Q: What is the starting design, and how does it sit on its target?

A: It is a 63-residue minibinder against a Paenibacillus protein containing the intracellular domain of the magnesium transporter MgtE.

Target: MIKLNQYEYKEEYTYYMLQALREGDKEVFRKDFLNLHPTDQTEFFLSLDDNRRLRIYSFLHPTEFSEIFSELNPDMQKKIIVELDRKYAIDMLNELPSDDAADFFGLLTHKEADFFLTRMEKDAFL

Starting design: SARVQRVLRGYAKRSFDRMMAKPPGERTVKEAQEILESFSRLENPTPEEEEFKRILREFIAAN

The two are predicted to dock like this:
């Protein structure tokens, strides 16, 4: 696990991740990105424009993205949740710690929260 | 599932606390009905949660 603020070649590391993302090199991107400390993963994510965010969602498993989502501030969580494919969003929310999920739903209108909670119930397996 | 029930329980409690933190005149029947619905989806409500449901029902009936 790499912490970028302690990494001598941090600009080059970030550049190569951006390049892999731009070129659609999923396995190259995953290798370098998932080796980052979660805080650096979140900072990198927050630096991306809309198009690159859409690509990152296709490269990360719901469990992997849930770790980033948990670190986002409330305004960003509300923005990002509408960008996600519906099934991916539900799968990702099902990977959050229950307190984090409850905090997130508390930011939504009742109708919005009901939308997700009902679908999490339907997809849950005991 | 047990996990979804824990999320629902946390969400319902946070919603209740947020409503009760408001001045009484800013509380609405619609909000109370929505929170009551959330508590009603709990499979095994605690005595405290049953008291919250009672409080919400009384508010709805009075307004």
């Amino acid at each position: 696990m790499i912490k970028l603020n302690q990494y001598e070649y941090k600009e080059e590391y970030t550049y190569y991740m951006l390049q892999a993302l731009r070129e659609g090199d999923k396995e190259v991107f995953r290798k370098d990105f998932l080796n980052l400390h979660p805080t650096d993963q979140t900072e990198f994510f927050l630096s991306l424009d809309d198009n690159r965010r859409l690509r990152i969602y296709s490269f990360l498993h719901p469990t992997e993205f849930s770790e980033i989502f948990s670190e986002l501030n409330p305004d960003m969580q509300k923005k990002i949740i509408v960008e996600l494919d519906r099934k991916y969003a539900i799968d990702m929310l099902n990977e959050l710690p229950s307190d984090d999920a409850a905090d997130f739903f508390g930011l939504l209108t009742h109708k919005e929260a009901d939308f997700f909670l009902t679908r999490m119930e339907k997809d849950a397996f005991l | 599932s047990a996990r979804v029930q824990r999320v629902l329980r946390g969400y319902a409690k946070r919603s209740f606390d947020r409503m009760m933190a408001k001045p009484p005149g800013e509380r609405t029947v619609k909000e109370a009905q929505e929170i009551l619905e959330s508590f009603s989806r709990l499979e095994n409500p605690t005595p405290e949660e049953e008291e919250f449901k009672r409080i919400l029902r009384e508010f709805i009936a009075a307004n």

All structures and changes in binding here come from computation, not measurement. The binder's first helix lays Val4, Val7 and Tyr11 against a largely nonpolar patch around the target's Phe105, Leu117 and Met120, with Arg3 and Arg14 making polar contacts on either side. Its second helix faces the target's His110, Asp114 and Glu121.

Q: What verdict would you give V7L for binding the target?

A: Strongly unfavourable; predicted binding drops sharply. Val7 nestles against the target's Ser98, Ala101 and Phe105, whereas the leucine mutant cannot be placed reliably. Both side chains are nonpolar, so leucine's extra reach may be too much for a snug site.

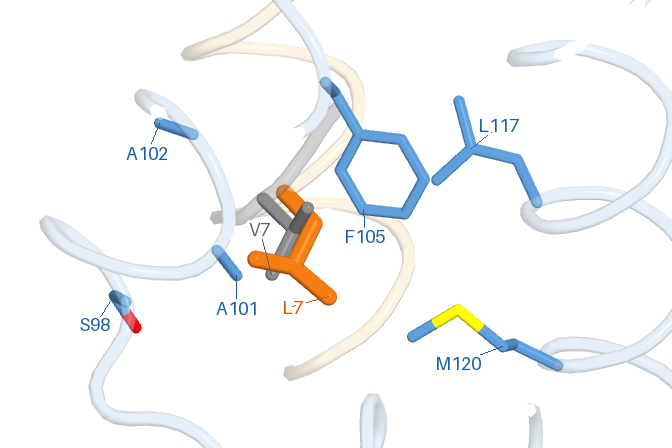
V7L near the target's Ser98, Ala101 and Phe105, with the old side chain gray, the new one orange and target residues blue. Throughout, dashed lines are the polar contacts of just the one model drawn; the text follows the consensus of the predictions, so the two can differ.

Q: How does R41Y affect the bound state?

A: It is predicted to destabilise it. Arg41, on the second helix, forms salt bridges with the target's Asp114 and Glu121 and a hydrogen bond to Thr118. The mutant's pose is uncertain, but a neutral tyrosine could not replace those charge pairs.

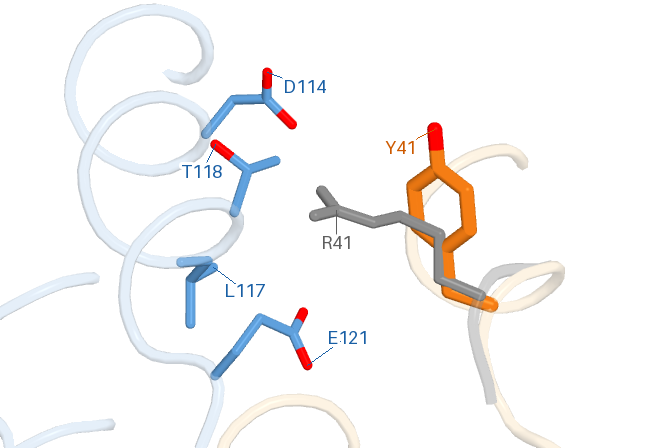
R41Y beside the target's Asp114, Thr118 and Glu121.

Q: Is R14W worse at binding than the working design?

A: Yes, far worse in the prediction. Arg14 rests on the target's Ala102 and Asp103, forming a salt bridge with the latter. No dependable pose emerges with tryptophan, whose bulky, uncharged ring probably suits this acidic spot poorly.

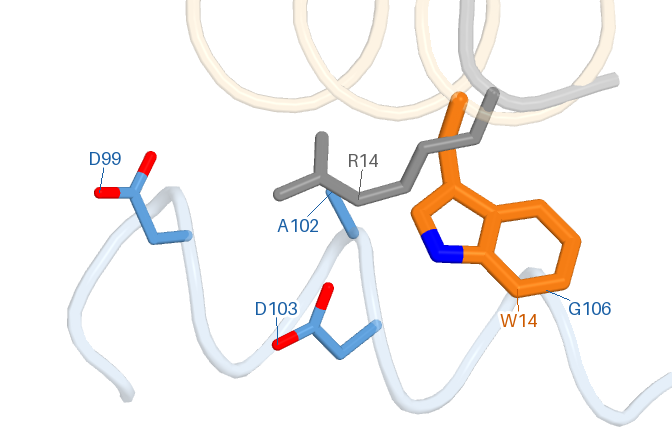
R14W near the target's Asp99, Ala102 and Asp103.

Q: True or false: S38D would favour binding.

A: True, as modelled, and it joins the working design. Ser38, on the second helix, only grazes the target's His110; aspartate packs against that histidine and hydrogen-bonds to it. The binder's Glu37 loses its own bond to His110, so the gain may reflect a better-placed partner for the ring.

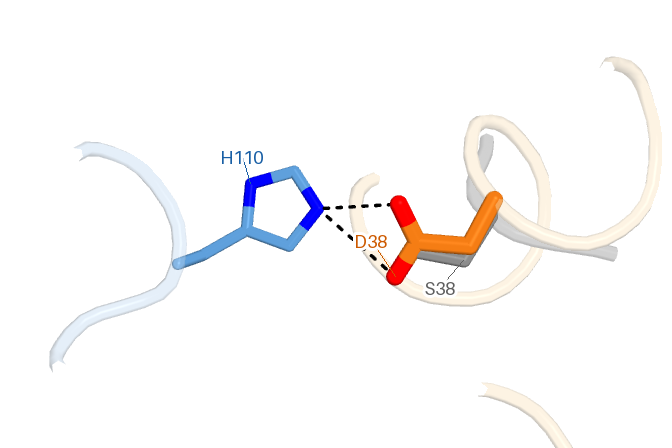
S38D next to the target's His110.

Q: Before I put R3V on the order sheet, does it hurt binding?

A: Yes, predicted binding suffers badly. Arg3 hydrogen-bonds to the target's backbone at Leu93, Asn94 and Leu96, where a helix gives way to a loop. Valine leaves the placement unresolved, plausibly because its short, nonpolar side chain cannot make such bonds.

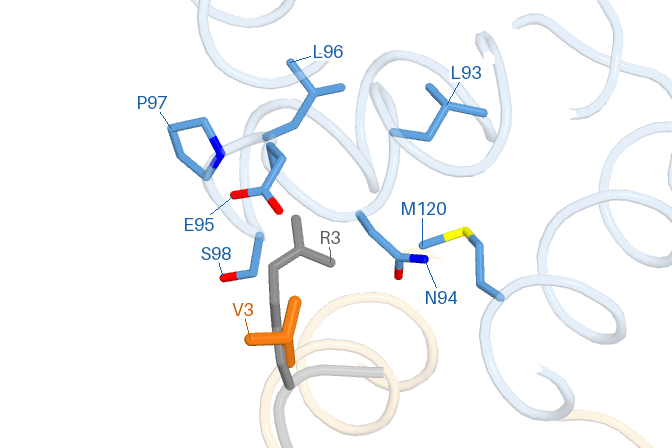
R3V near the target's Leu93, Asn94 and Leu96.

Q: Would ordering E34H give me a better binder?

A: No, a much worse one is expected. Glu34, on the second helix, packs against the target's His110 and makes a backbone hydrogen bond with it. The mutant has no trustworthy pose; an acid may simply be a better neighbour for His110 than another histidine.

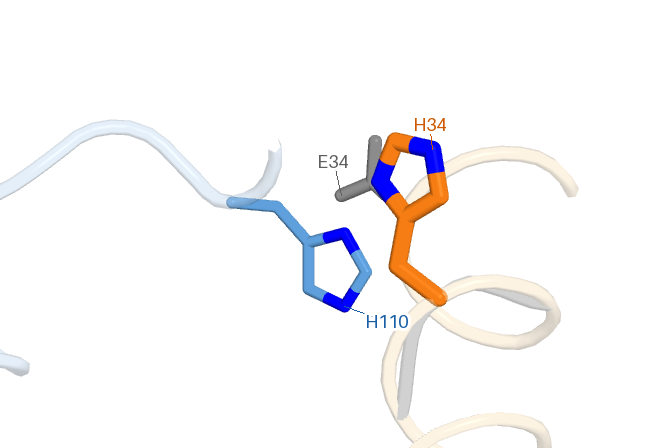
E34H, laid onto the earlier design's pose, beside the target's His110.

Q: What is your verdict on E34D?

A: Neutral; predicted binding is about flat, and Glu34 stays. The shorter aspartate still leans on the target's His110 but loses the backbone hydrogen bond. That suggests the bond is dispensable, at least while the negative charge remains.

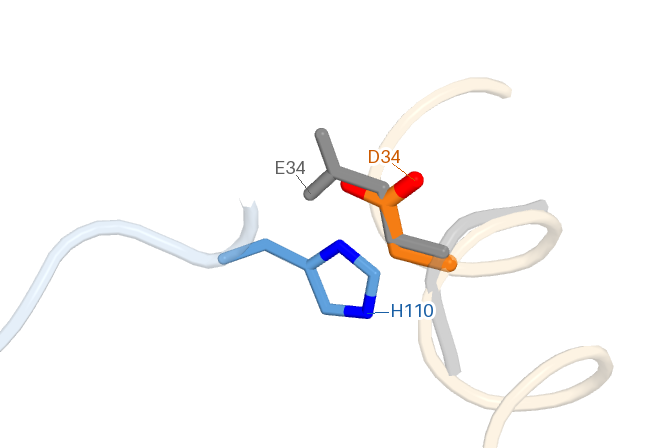
E34D beside the target's His110.

Q: What does R14E do to the bound state?

A: It greatly destabilises the modelled complex. Glutamate still touches the target's Ala102, but arginine's salt bridge to Asp103 is replaced by two negative charges close together. Attraction turning into repulsion is the likely cause.

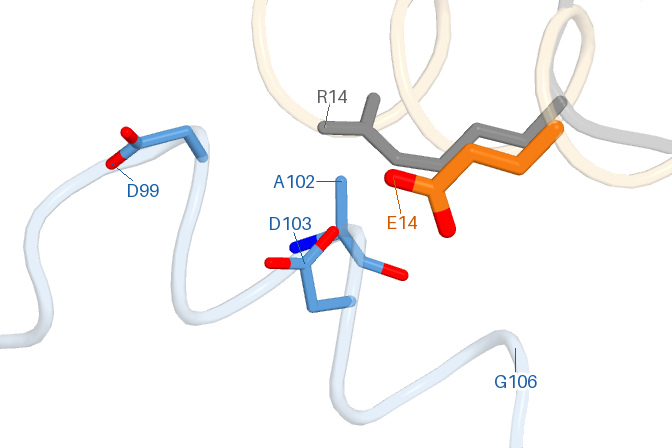
R14E near the target's Ala102 and Asp103.

Q: Does G10A bind worse than the working design?

A: No, it is predicted to bind better, and it is kept. Gly10 just brushes the target's Ala102, and alanine is only in light contact with Asp99 and Ala102, which hardly explains the gain. Alanine favours helices more than glycine does, so it may steady the binder's first helix.

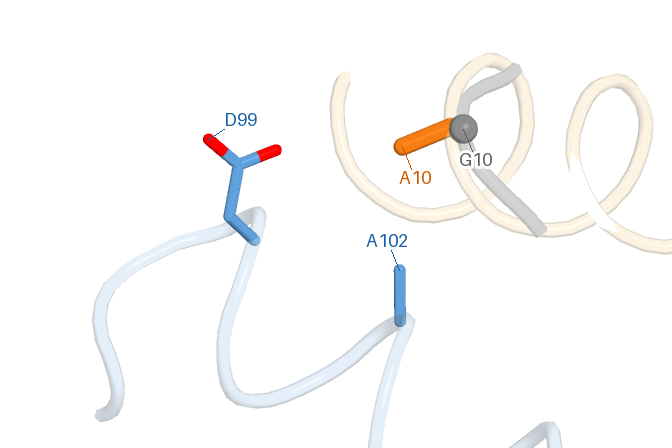
G10A facing the target's Asp99 and Ala102.

Q: True or false: P23K would favour binding.

A: False; computed binding is essentially unaffected, so Pro23 remains. It lies in a binder loop, where neither proline nor lysine makes lasting contact with the target.

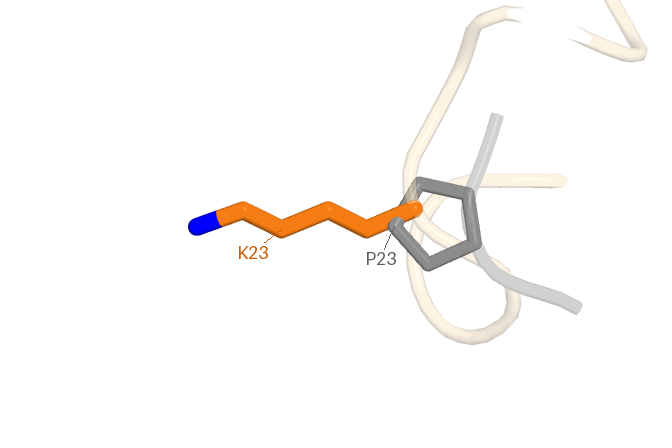
P23K, with no target residue close enough to be drawn.

Q: If I order E34M, does it hurt binding?

A: Yes, binding is predicted to suffer. Methionine keeps both glutamate's packing and its backbone hydrogen bond with the target's His110, so the contacts don't account for the loss. Since aspartate is tolerated and histidine is not, negative charge looks like the useful feature here.

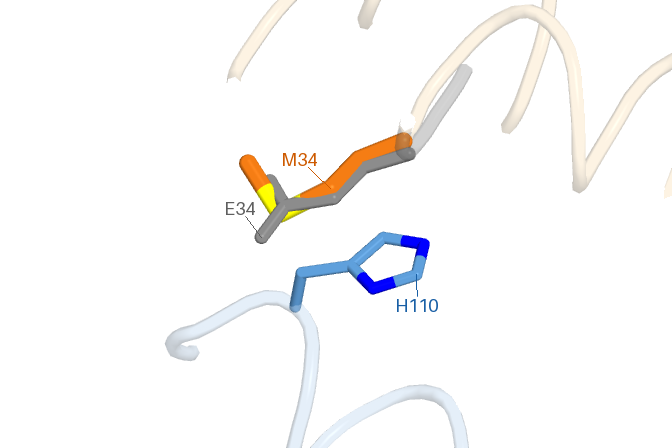
E34M beside the target's His110.

Q: Would R41L give me a better binder than I have now?

A: No, a worse one by prediction. Arginine's salt bridges to the target's Asp114 and Glu121 disappear, and leucine finds no consistent contact in their place. Together with the tyrosine result, this points to a need for a long, positive side chain.

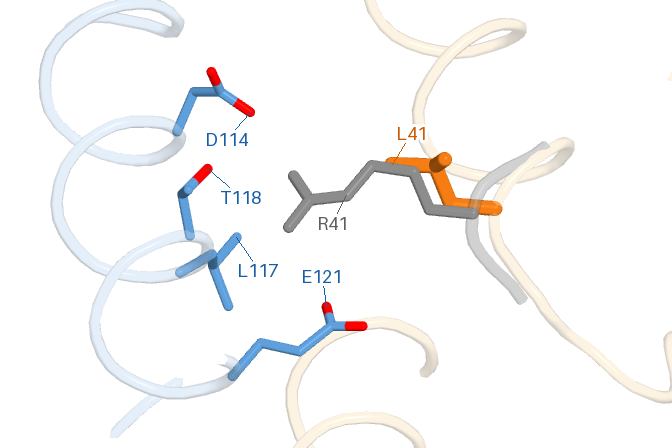
R41L near the target's Asp114 and Glu121.

Q: What verdict does R3H get?

A: Favourable; predicted binding goes up, and His3 enters the working design. Histidine gives up arginine's hydrogen bond to the target's Leu93 backbone, but keeps those to Asn94 and Leu96 and packs against Ser98 as well as Asn94. Unlike valine, it can still donate a hydrogen bond, and its compact ring may fit this corner better than arginine.

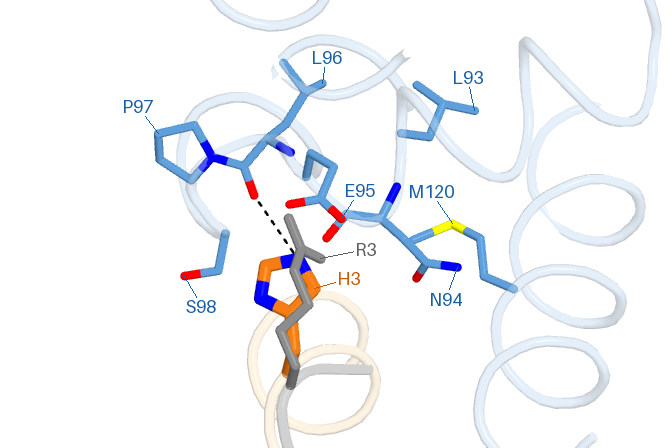
R3H near the target's Asn94, Leu96 and Ser98.

Q: How would you characterise the effect of R14Y on the bound state?

A: The predicted complex is destabilised. In the working design, Arg14 forms salt bridges with the target's Asp99 and Asp103 and rests on Ala102. Tyrosine trades all that for packing on the target's Gly106, whose backbone also gains a hydrogen bond from the binder's Arg18. These apparently cannot make up for the positive charge, which tryptophan and glutamate also lack.

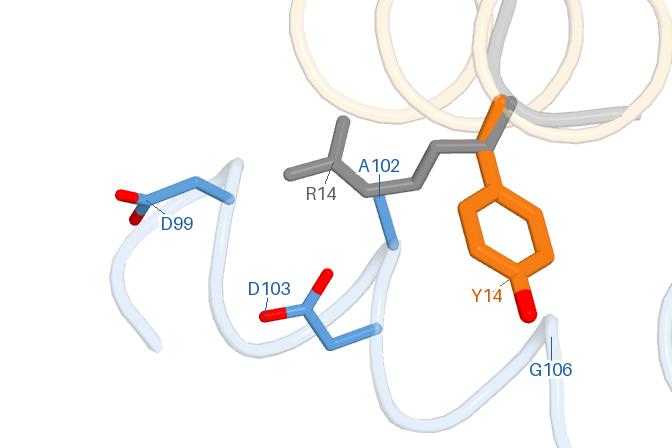
R14Y near the target's Asp99, Asp103 and Gly106.

Q: Is Y11D a worse binder than the working design?

A: Yes, much worse as computed. Tyr11 spreads across the target's Ala102, Phe105, Ala113 and Leu117, and with aspartate no convincing pose is found. Swapping a broad ring for a small charged group probably leaves this nonpolar patch without a suitable partner.

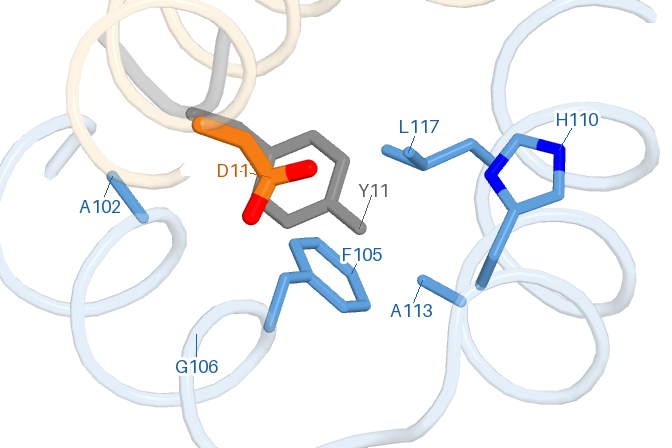
Y11D near the target's Ala102, Phe105, Ala113 and Leu117.

Q: True or false: V4E would favour binding.

A: False; it is predicted to weaken binding, so Val4 stays. Glutamate packs against the target's Met120 and Glu121 as valine does, but brings a negative charge close to Glu121. That repulsion seems to outweigh a new contact between the binder's Val7 and the target's Leu117.

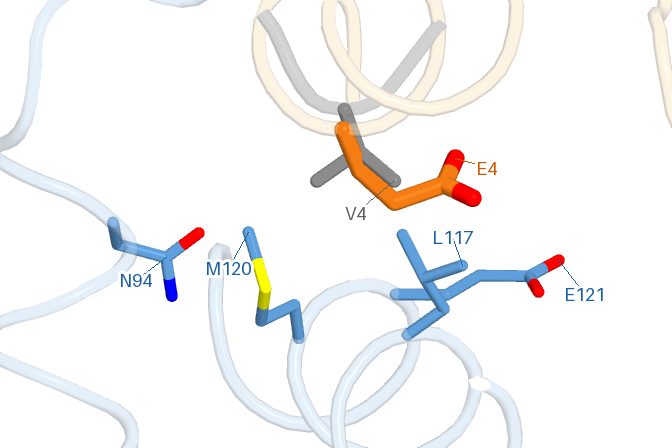
V4E beside the target's Met120 and Glu121.

Q: Which design comes out best overall?

A: The one carrying S38D, G10A and R3H. It is predicted to bind far better than the starting design, and its interface is modelled with confidence.

Final design: SAHVQRVLRAYAKRSFDRMMAKPPGERTVKEAQEILEDFSRLENPTPEEEEFKRILREFIAAN

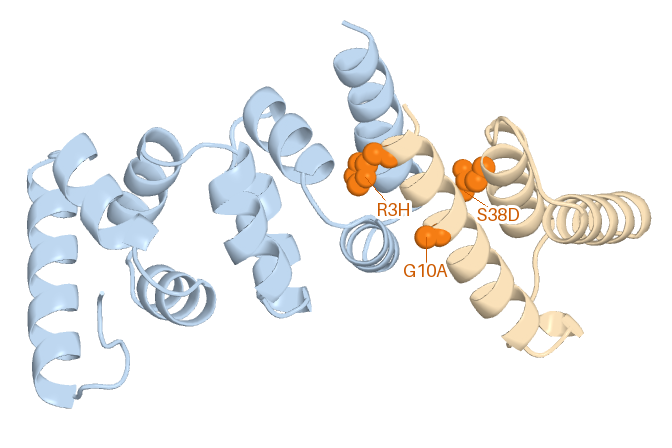
The whole final complex, with the target pale blue, the binder pale orange and the side chains changed by R3H, G10A and S38D as orange spheres.

Q: So what does this target want from a binder?

A: The predictions favour a closely fitted nonpolar centre with matched polar groups around it. On the binder's first helix, that means valines at 4 and 7 and tyrosine at 11, covering the target's surface around Phe105, Leu117 and Met120. Position 3 does best with histidine, hydrogen-bonding to the target's backbone at Asn94 and Leu96, and position 10 prefers alanine to glycine.

Around that centre, they favour arginine at 14 for the target's Asp99 and Asp103, arginine at 41 for its Asp114 and Glu121, and acids at 34 and 38 beside its His110. They argue against extra bulk at 7, valine at 3, acids at 4, 11 or 14, replacing the arginine at 14 or 41 with a neutral side chain, and giving up the negative charge at 34.